# Reading a minibinder's interface with a bacterial nucleotidyltransferase domain

The starting design is a helical minibinder of 74 residues that rests its first two helices against a bacterial nucleotidyltransferase domain-containing protein. All structures and binding effects described here are computed, not measured.

Target sequence: MGWSRRSFTRRRPLRKVSTLFPLRVLHPEEVDGLVEALAERCRSLPVVLLYLHGAYAKGTQGVLSDLDLAVLLEPCKGRDRHVWVDVASALEEVCGRDDVDLVLLNTAGPIITDRVVRQGRLVYAASEKDRIVFEEAAIKKALDFRFFSKVYDDALFRQLREGRFLD

Starting design: SKLTEEQKEELKKAAIKKQAHYREQIEEAEENGSPFADDLIENYELRLLVIVKRFKKKGINMTVEELEEEVSKQ

The two are predicted to dock like this:
Amino acid sequence: MGWSRRSFTRRRPLRKVSTLFPLRVLHPEEVDGLVEALAERCRSLPVVLLYLHGAYAKGTQGVLSDLDLAVLLEPCKGRDRHVWVDVASALEEVCGRDDVDLVLLNTAGPIITDRVVRQGRLVYAASEKDRIVFEEAAIKKALDFRFFSKVYDDALFRQLREGRFLD
Amino acid sequence: SKLTEEQKEELKKAAIKKQAHYREQIEEAEENGSPFADDLIENYELRLLVIVKRFKKKGINMTVEELEEEVSKQ
């Protein structure tokens, strides 16, 4: 039983890398360096919070994983499309990759906001108070959404049981 | 930093496919009467702007309207 993944991998011939689109997974040390660079860049942008989320935040990234970022802008900037595009472009430039996906938390729905807060990695906060206020509001918003969804689902289930909705 | 035409097509396809998943989320939210559908639409439109700017930097000239048309075909 001497099979080893390292031994098998070392025996594979080198294959030509695809010229269509380079696929390179960032390893944990490279992610840490990127996080530091992103945090430094945020200091010159109207960013209140920046999270890394998705596969890279969980350490489960593969060759098809996007680099997922979630951004909270200053309240007065949260609906300014020019500010958002400029901020997003600046953060993409730091990443230096074509697989960056950015979400604006100022107008994100409760599901993705809750996922980002609970499962994401905080990269930058303008202040600890701003982070705490946002995360508490995100939890409350997610709880309110679940209560609304339960009431809606219960009403729909009652209609189905009584035959009125489908009839 | 200059992409071949083939690389530009692959970048477009990847971005369009990802944006189409967000479009599906909106459609589901509207069908289900979700109170968050308008916020999802706003986020979706903002994402289109970021994609178009990224494309321009890479030499892909595509308007927001052209991008949305390609996404809607998915």
């Amino acid at each position: 039983m001497g099979w080893s993944r390292r031994s098998f991998t070392r025996r594979r011939p080198l294959r030509k890398v695809s010229t269509l689109f380079p696929l390179r997974v960032l390893h944990p040390e490279e992610v840490d360096g990127l996080v530091e660079a992103l945090a430094e860049r945020c200091r010159s942008l109207p960013v209140v919070l920046l999270y890394l989320h998705g596969a890279y935040a969980k350490g489960t990234q593969g060759v098809l994983s996007d680099l997922d970022l979630a951004v909270l802008l200053e309240p007065c900037k949260g609906r300014d499309r020019h500010v958002w595009v400029d901020v997003a472009s600046a953060l993409e430039e730091v990443c230096g990759r074509d697989d960056v996906d950015l979400v604006l938390l100022n107008t994100a729905g409760p599901i993705i906001t809750d996922r980002v807060v609970r499962q994401g990695r905080l990269v930058y906060a303008a202040s600890e108070k701003d982070r705490i206020v946002f995360e508490e509001a995100a939890i409350k918003k997610a709880l309110d959404f679940r209560f609304f969804s339960k009431v809606y689902d219960d009403a729909l289930f009652r209609q189905l049981r009584e035959g009125r909705f489908l009839d | 930093s200059k992409l071949t035409e083939e690389q530009k097509e692959e970048l477009k396809k990847a971005a369009i496919k990802k944006q189409a998943h967000y479009r599906e989320q909106i459609e589901e939210a509207e069908e289900n009467g979700s109170p968050f559908a308008d916020d999802l639409i706003e986020n979706y439109e903002l994402r289109l702007l970021v994609i178009v700017k990224r494309f321009k930097k890479k030499g892909i000239n595509m308007t927001v309207e052209e991008l949305e048309e390609e996404v809607s075909k998915q």

Helix 2 supplies most of the contacts. Its Leu46, Leu49 and Val50 lie along the target helix bearing Arg81, Trp84, Val85 and Ala88. From helix 1, Lys18 reaches the target's Asp66, Asp68 and Asp101, while Phe36, in the binder's connecting loop, leans on the target's Pro110 and Phe145. Each mutant is made from the running best and compared with it.

## Helix 2 and the target's aspartates

Would you expect K53E, in helix 2, to push the binder's affinity up or down?

Prediction: Up. Lys53 touches the target's Val85 and Ser89 and forms a salt bridge with Asp86, whereas glutamate keeps only Val85. The binder shifts and sheds a few other contacts, so the contacts do not explain the gain. K53E enters the running best.

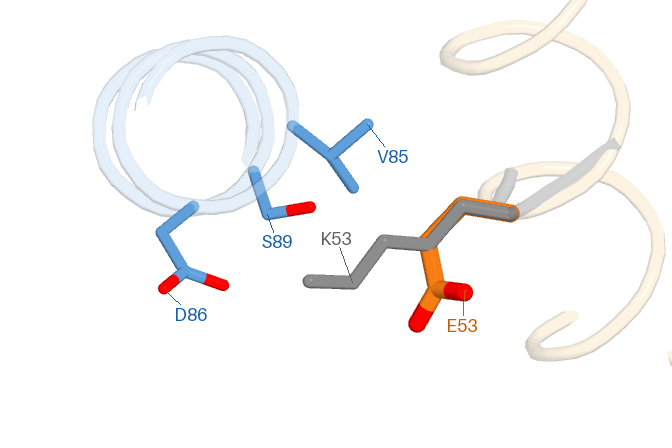
K53E beside the target's Val85, Asp86 and Ser89, with the old side chain gray, the new one orange and target residues blue. Throughout, dashed lines are the polar contacts of just the one model drawn; only those that persist from model to model count as bonds in the text.

What happens to binding when the binder carries E53F?

Prediction: Binding probably deteriorates sharply. Glu53 rests on the target's Val85, but with phenylalanine no reliable binding arrangement emerges. The site may suit a flexible, polar side chain better than a rigid ring. Glu53 stays.

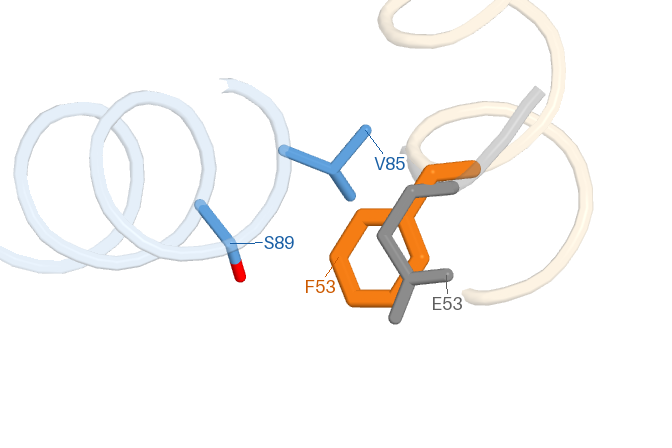
E53F with the target's Val85 and Ser89.

What does N43F, earlier in helix 2, do to binding?

Prediction: It weakens binding greatly. Asn43 only grazes the target's Val103 and Leu104 in the running best, yet the mutant cannot be placed with confidence. In the starting design this asparagine hydrogen-bonds to the target's backbone, which a phenylalanine side chain cannot do. Asn43 stays.

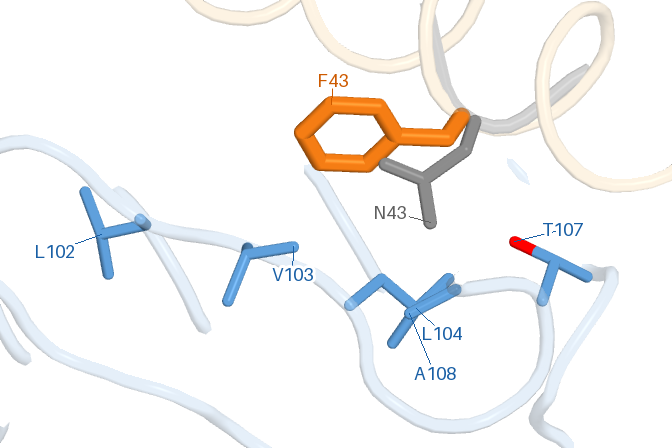
N43F overlaid on the earlier pose, near the target's Val103, Leu104 and Thr107.

Does K18V, in helix 1, make this a weaker binder?

Prediction: Yes, much weaker. Lys18 forms a salt bridge with the target's Asp66, while the valine mutant finds no convincing fit. Valine presumably lacks both the reach and the charge for this acidic patch. Lys18 is kept.

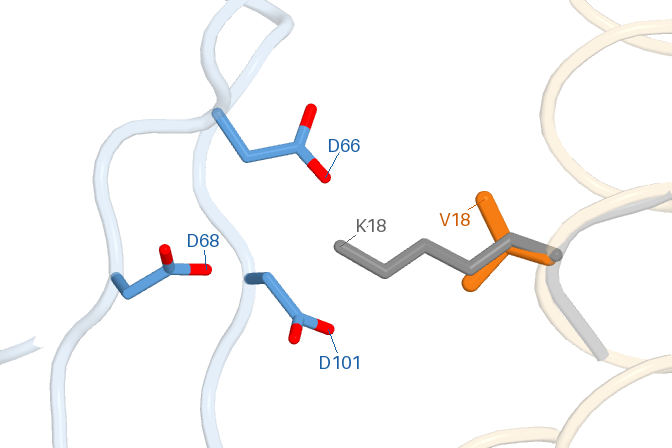
K18V overlaid on the earlier pose, facing the target's Asp66, Asp68 and Asp101.

Is binding gained or reduced with N43L?

Prediction: Reduced, by a lot. Asparagine's light touch on the target's Val103 and Leu104 gives way to an uncertain placement of the whole binder. Leucine is close to asparagine in size, which suggests that polarity matters here. The change is dropped.

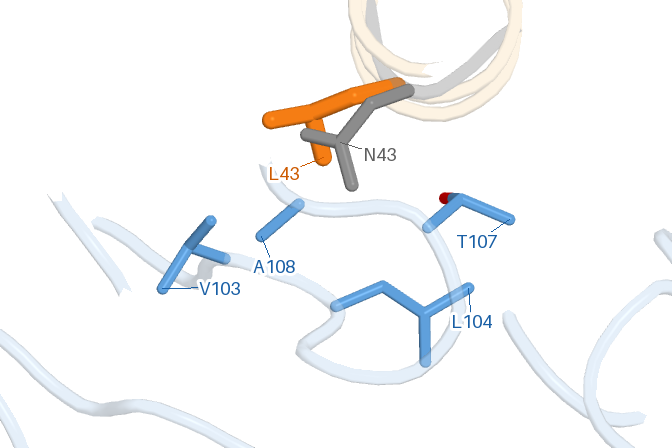
N43L overlaid on the earlier pose, by the target's Val103, Leu104 and Thr107.

## The target's N-terminus and central helix

In your view, does E30I, in helix 1, push affinity up or down?

Prediction: Up. Glu30 has no lasting contact with the target, but isoleucine packs against its Arg5 and Phe8. The binder shifts, and its Arg23 also reaches Phe8 and the backbone of the target's Ser7. A nonpolar side chain seems to help engage this N-terminal stretch. E30I is carried forward.

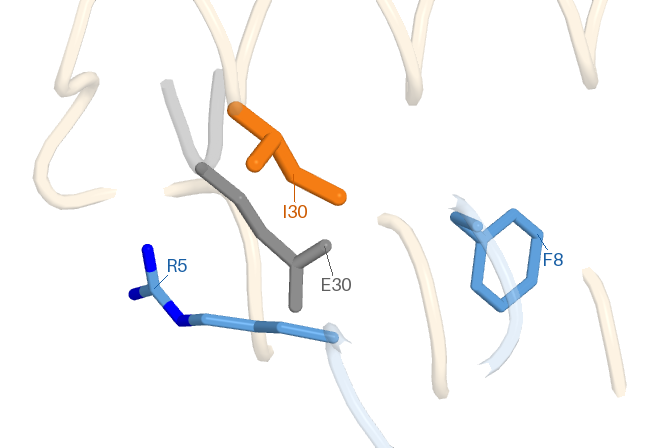
E30I next to the target's Arg5 and Phe8.

What becomes of binding with R54Y, in helix 2?

Prediction: Binding probably deteriorates severely. Arg54 pairs with the target's Glu92 and hydrogen-bonds to the backbone of its Val100. Tyrosine leaves the complex without a dependable pose, plausibly because it cannot supply arginine's charge and several hydrogen-bond donors. Arg54 remains.

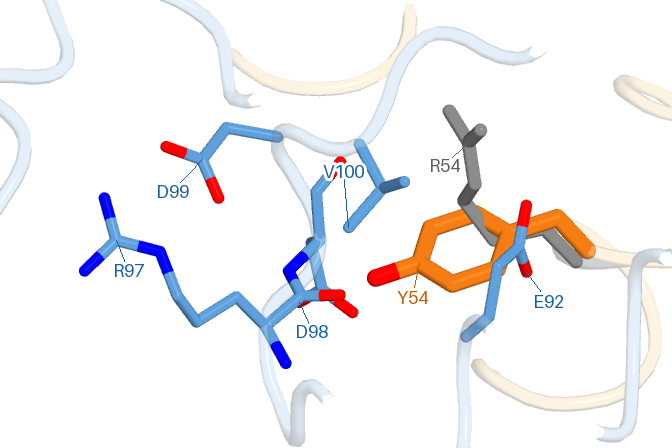
R54Y overlaid on the earlier pose, among the target's Glu92, Asp98 and Val100.

What does L46Y, in the middle of helix 2, do to binding?

Prediction: It weakens binding. Like leucine, tyrosine packs on the target's Arg81 and Trp84 and has a backbone hydrogen bond to Trp84, and it reaches Leu104 too. However, the binder's Ile30 and Tyr44 lose the target's Phe8 and Trp3, respectively. The larger ring may disturb the fit farther away. Leu46 stays.

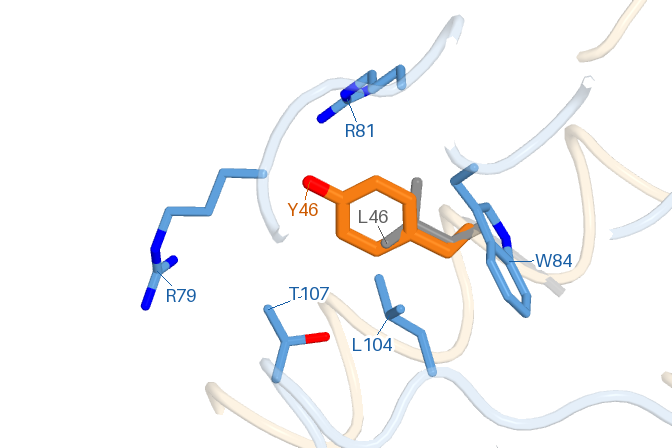
L46Y against the target's Arg81, Trp84 and Leu104.

## The binder's loop and flanking helices

Does S34D, in the loop, make the binder weaker?

Prediction: No, stronger. Serine merely brushes the target's Arg5 and Phe145, while aspartate packs on Phe145. The binder's Lys17 loses the target's Val17. No new salt bridge appears, so the contacts offer only a thin explanation. S34D joins the running best.

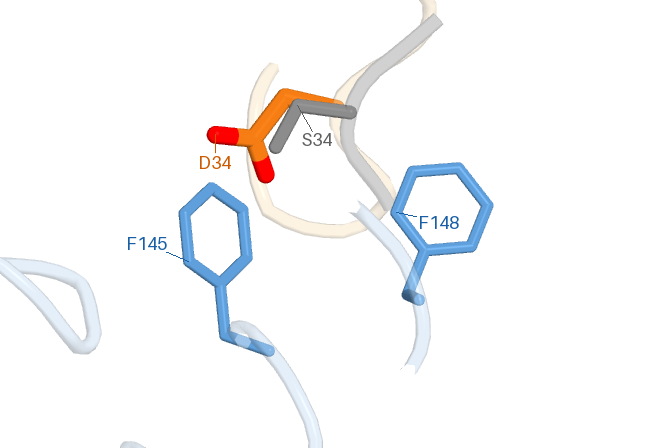
S34D near the target's Phe145 and Phe148.

Is binding gained or reduced with K18R?

Prediction: Neither; it is about the same. Arginine keeps lysine's packing on the target's Asp66 and Asp101 and the salt bridge to Asp66, though not the one to Asp68. The binder shifts, trading contacts elsewhere. Set beside the valine mutant, this suggests that a long, positive side chain is what counts. Lys18 stays.

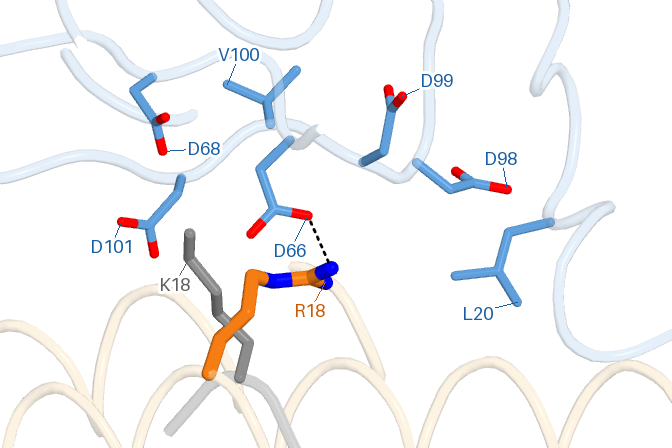
K18R facing the target's Asp66, Asp68 and Asp101.

Which way would you say L40Q, early in helix 2, pushes affinity?

Prediction: Far down. Leu40 packs on the target's Ala108, whereas glutamine holds no steady contact. The binder's Asn43 also loses its packing and hydrogen bonds at the target's Thr107. A nonpolar residue at 40 may help seat this end of the helix. The change is discarded.

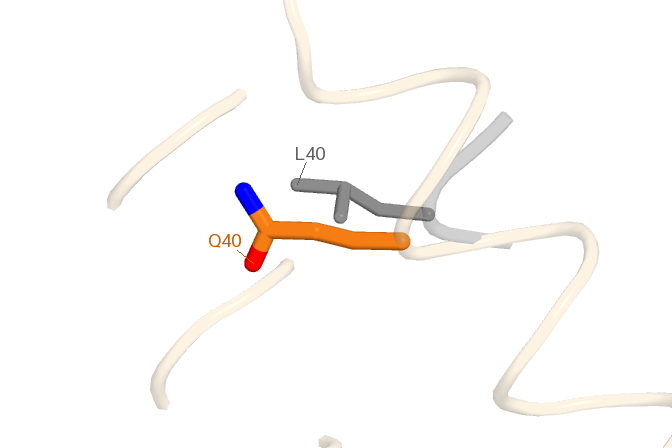
L40Q with the old binder overlaid on the new pose and no target residue close enough to draw.

What happens to binding when helix 1 carries E6M?

Prediction: Binding probably deteriorates. Neither side chain touches the target consistently. Still, the binder's Asp34, Asp39 and Asn43 lose contacts with the target's Phe145, Arg79 and Leu104, respectively. Nothing local accounts for these distant effects. Glu6 is retained.

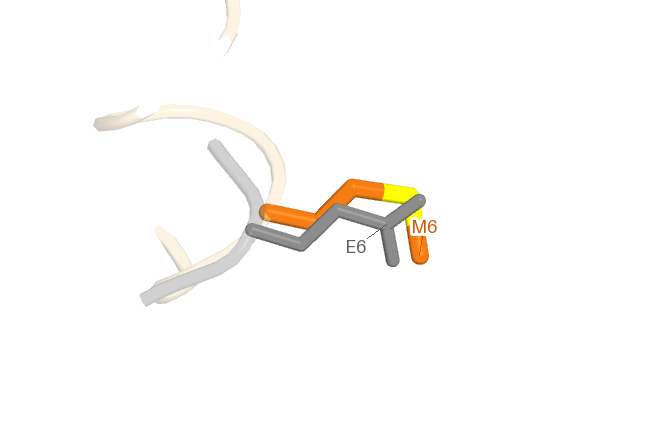
E6M with the old binder overlaid on the new pose and no target residue within drawing range.

What does N43Q do to binding?

Prediction: It strengthens binding. Glutamine keeps asparagine's hydrogen bonds to the target's Leu104 backbone and Thr107 side chain, though not to the Thr107 backbone. Nearby, the binder's Phe36 and Asp39 gain the target's Ile111 and Gly109, while a few contacts fade, including Asp34's with the target's Phe145. Given the phenylalanine and leucine mutants, the amide appears to matter, and a longer reach may seat it better. N43Q is adopted.

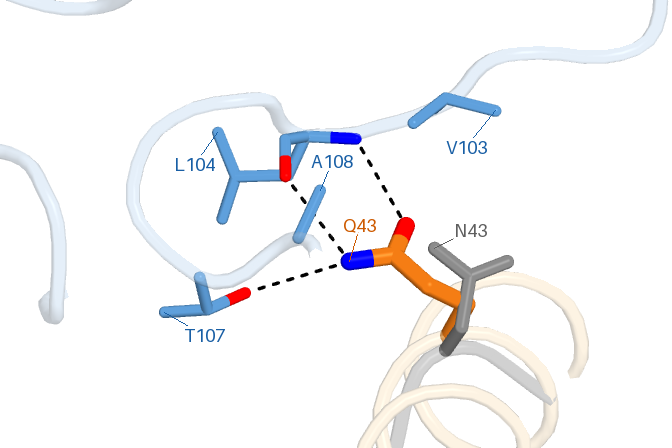
N43Q by the target's Leu104 and Thr107, with the old binder overlaid on the new pose.

Does K17L, in helix 1, weaken the binder?

Prediction: No, binding is essentially unchanged. Lys17 touches the target's Val17 and Leu20 and hydrogen-bonds to its Thr19 backbone, while leucine simply packs on Thr19. These peripheral contacts seem to count for little. Lys17 stays.

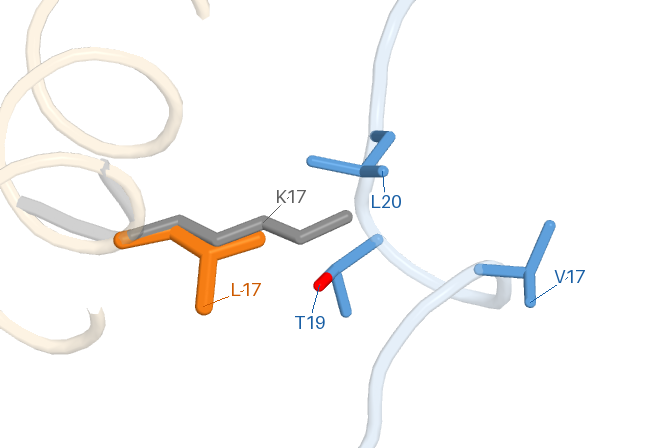
K17L alongside the target's Val17, Thr19 and Leu20.

## Along helix 2 and its margins

Is binding gained or reduced with F36D, L46A, R54K and K58R together?

Prediction: Greatly reduced. Beforehand, Phe36 covers the target's Pro110, Ile111 and Phe145, and Leu46 its Arg81, Trp84 and Leu104. Arg54 and Lys58 pair with the target's Glu92 and Asp98. The mutant has no trustworthy pose. Removing two large nonpolar side chains is a plausible cause, but no single change can be blamed. The set is dropped.

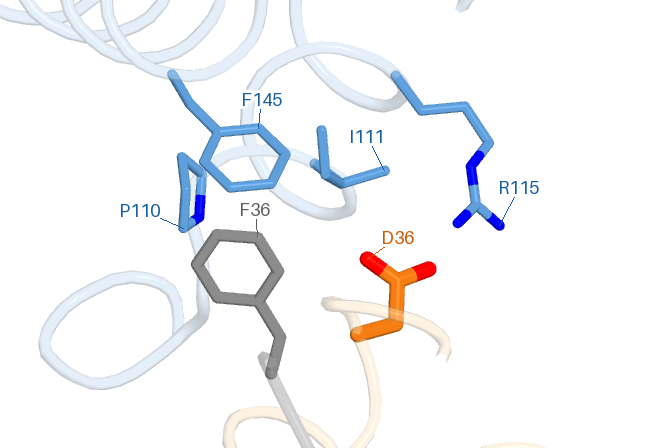
F36D overlaid on the earlier pose, near the target's Pro110, Ile111 and Phe145.

Do you think L49Y, in helix 2, sends affinity up or down?

Prediction: Down. Leucine touches the target's Met1 and Arg81, and tyrosine only Arg81. The binder's Leu46 also loses its backbone hydrogen bond to the target's Trp84. As at position 46, a ring may be too bulky for close packing. Leu49 remains.

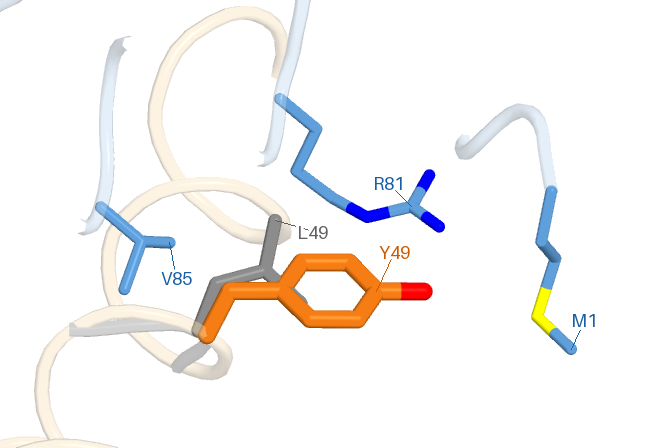
L49Y with the target's Met1, Arg81 and Val85.

What happens to binding with E28W, in helix 1?

Prediction: Binding probably stays level. Glu28 has no stable contact, and tryptophan just skims the target's Arg10. The binder shifts, gaining contacts with the target's Phe21 and Ser89 while losing others at Ser7, Phe8 and Val17. Bulk at this margin seems to buy little. Glu28 is kept.

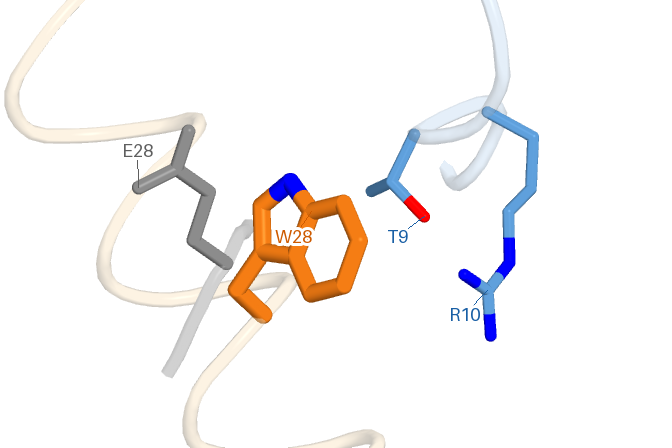
E28W near the target's Thr9 and Arg10.

What do I26V, D39N, L40V and K58R together do to binding?

Prediction: They strengthen it. In helix 1, position 26 trades the target's Phe8 for Trp3 as the binder shifts. In helix 2, Asn39 keeps aspartate's contact with the target's Gly109, adds Ala108 and hydrogen-bonds to the Thr107 backbone, as an amide donor can. Leu40 only brushes the target's Ile112, and valine, also nonpolar, makes no steady contact. Arg58 preserves lysine's salt bridge to the target's Asp98. The credit cannot be divided, and all four changes are carried forward.

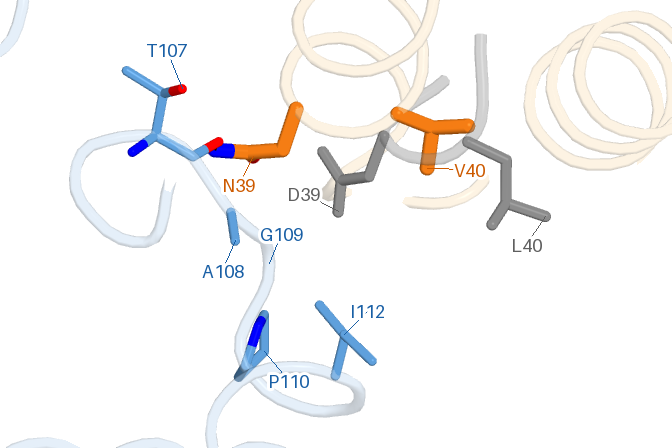
D39N and L40V beside the target's Thr107, Ala108, Gly109 and Ile112.

## What the target wants

This mutant is the best overall, with a confidently modelled interface and predicted binding far better than the starting design's. It carries I26V, E30I, S34D, D39N, L40V, N43Q, K53E and K58R.

Final design: SKLTEEQKEELKKAAIKKQAHYREQVEEAIENGDPFADNVIEQYELRLLVIVERFKKRGINMTVEELEEEVSKQ

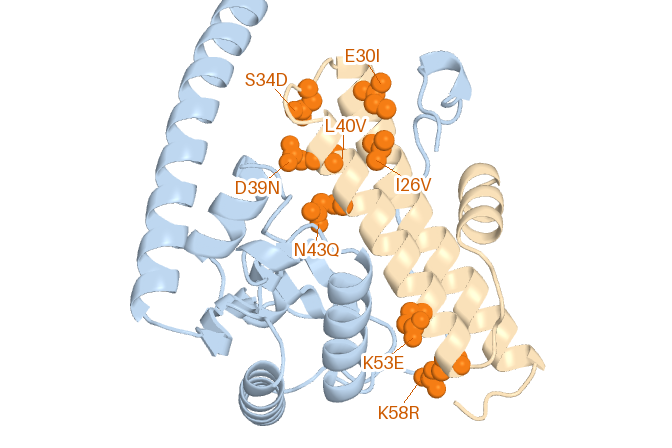
The whole final complex, with the target pale blue, the binder pale orange and side chains that differ from the start as orange spheres.

The predictions favor an aliphatic strip on binder helix 2, with Leu46, Leu49 and Val50 against the target helix around Trp84. They favor an amide at binder position 43, preferably glutamine, to hydrogen-bond with the target's Leu104 and Thr107, and a nonpolar neighbor at 40. Long, positive side chains suit the acidic patches: lysine or arginine at 18 for the target's Asp66, and arginine at 54 for its Glu92.

At the edges, the predictions prefer binder Ile30 against the target's N-terminus, and Asp34 and Glu53 for less clear reasons. Binder Phe36 on the target's Pro110 and Phe145, and a positive residue at 58 facing its Asp98, persist in the final model but are never tested alone.

The predictions argue against aromatic rings at binder positions 43, 46, 49, 53 and 54, leucine at 43, glutamine at 40 and a short, uncharged residue at 18. Even a position away from the target, such as 6, cannot be assumed free to change.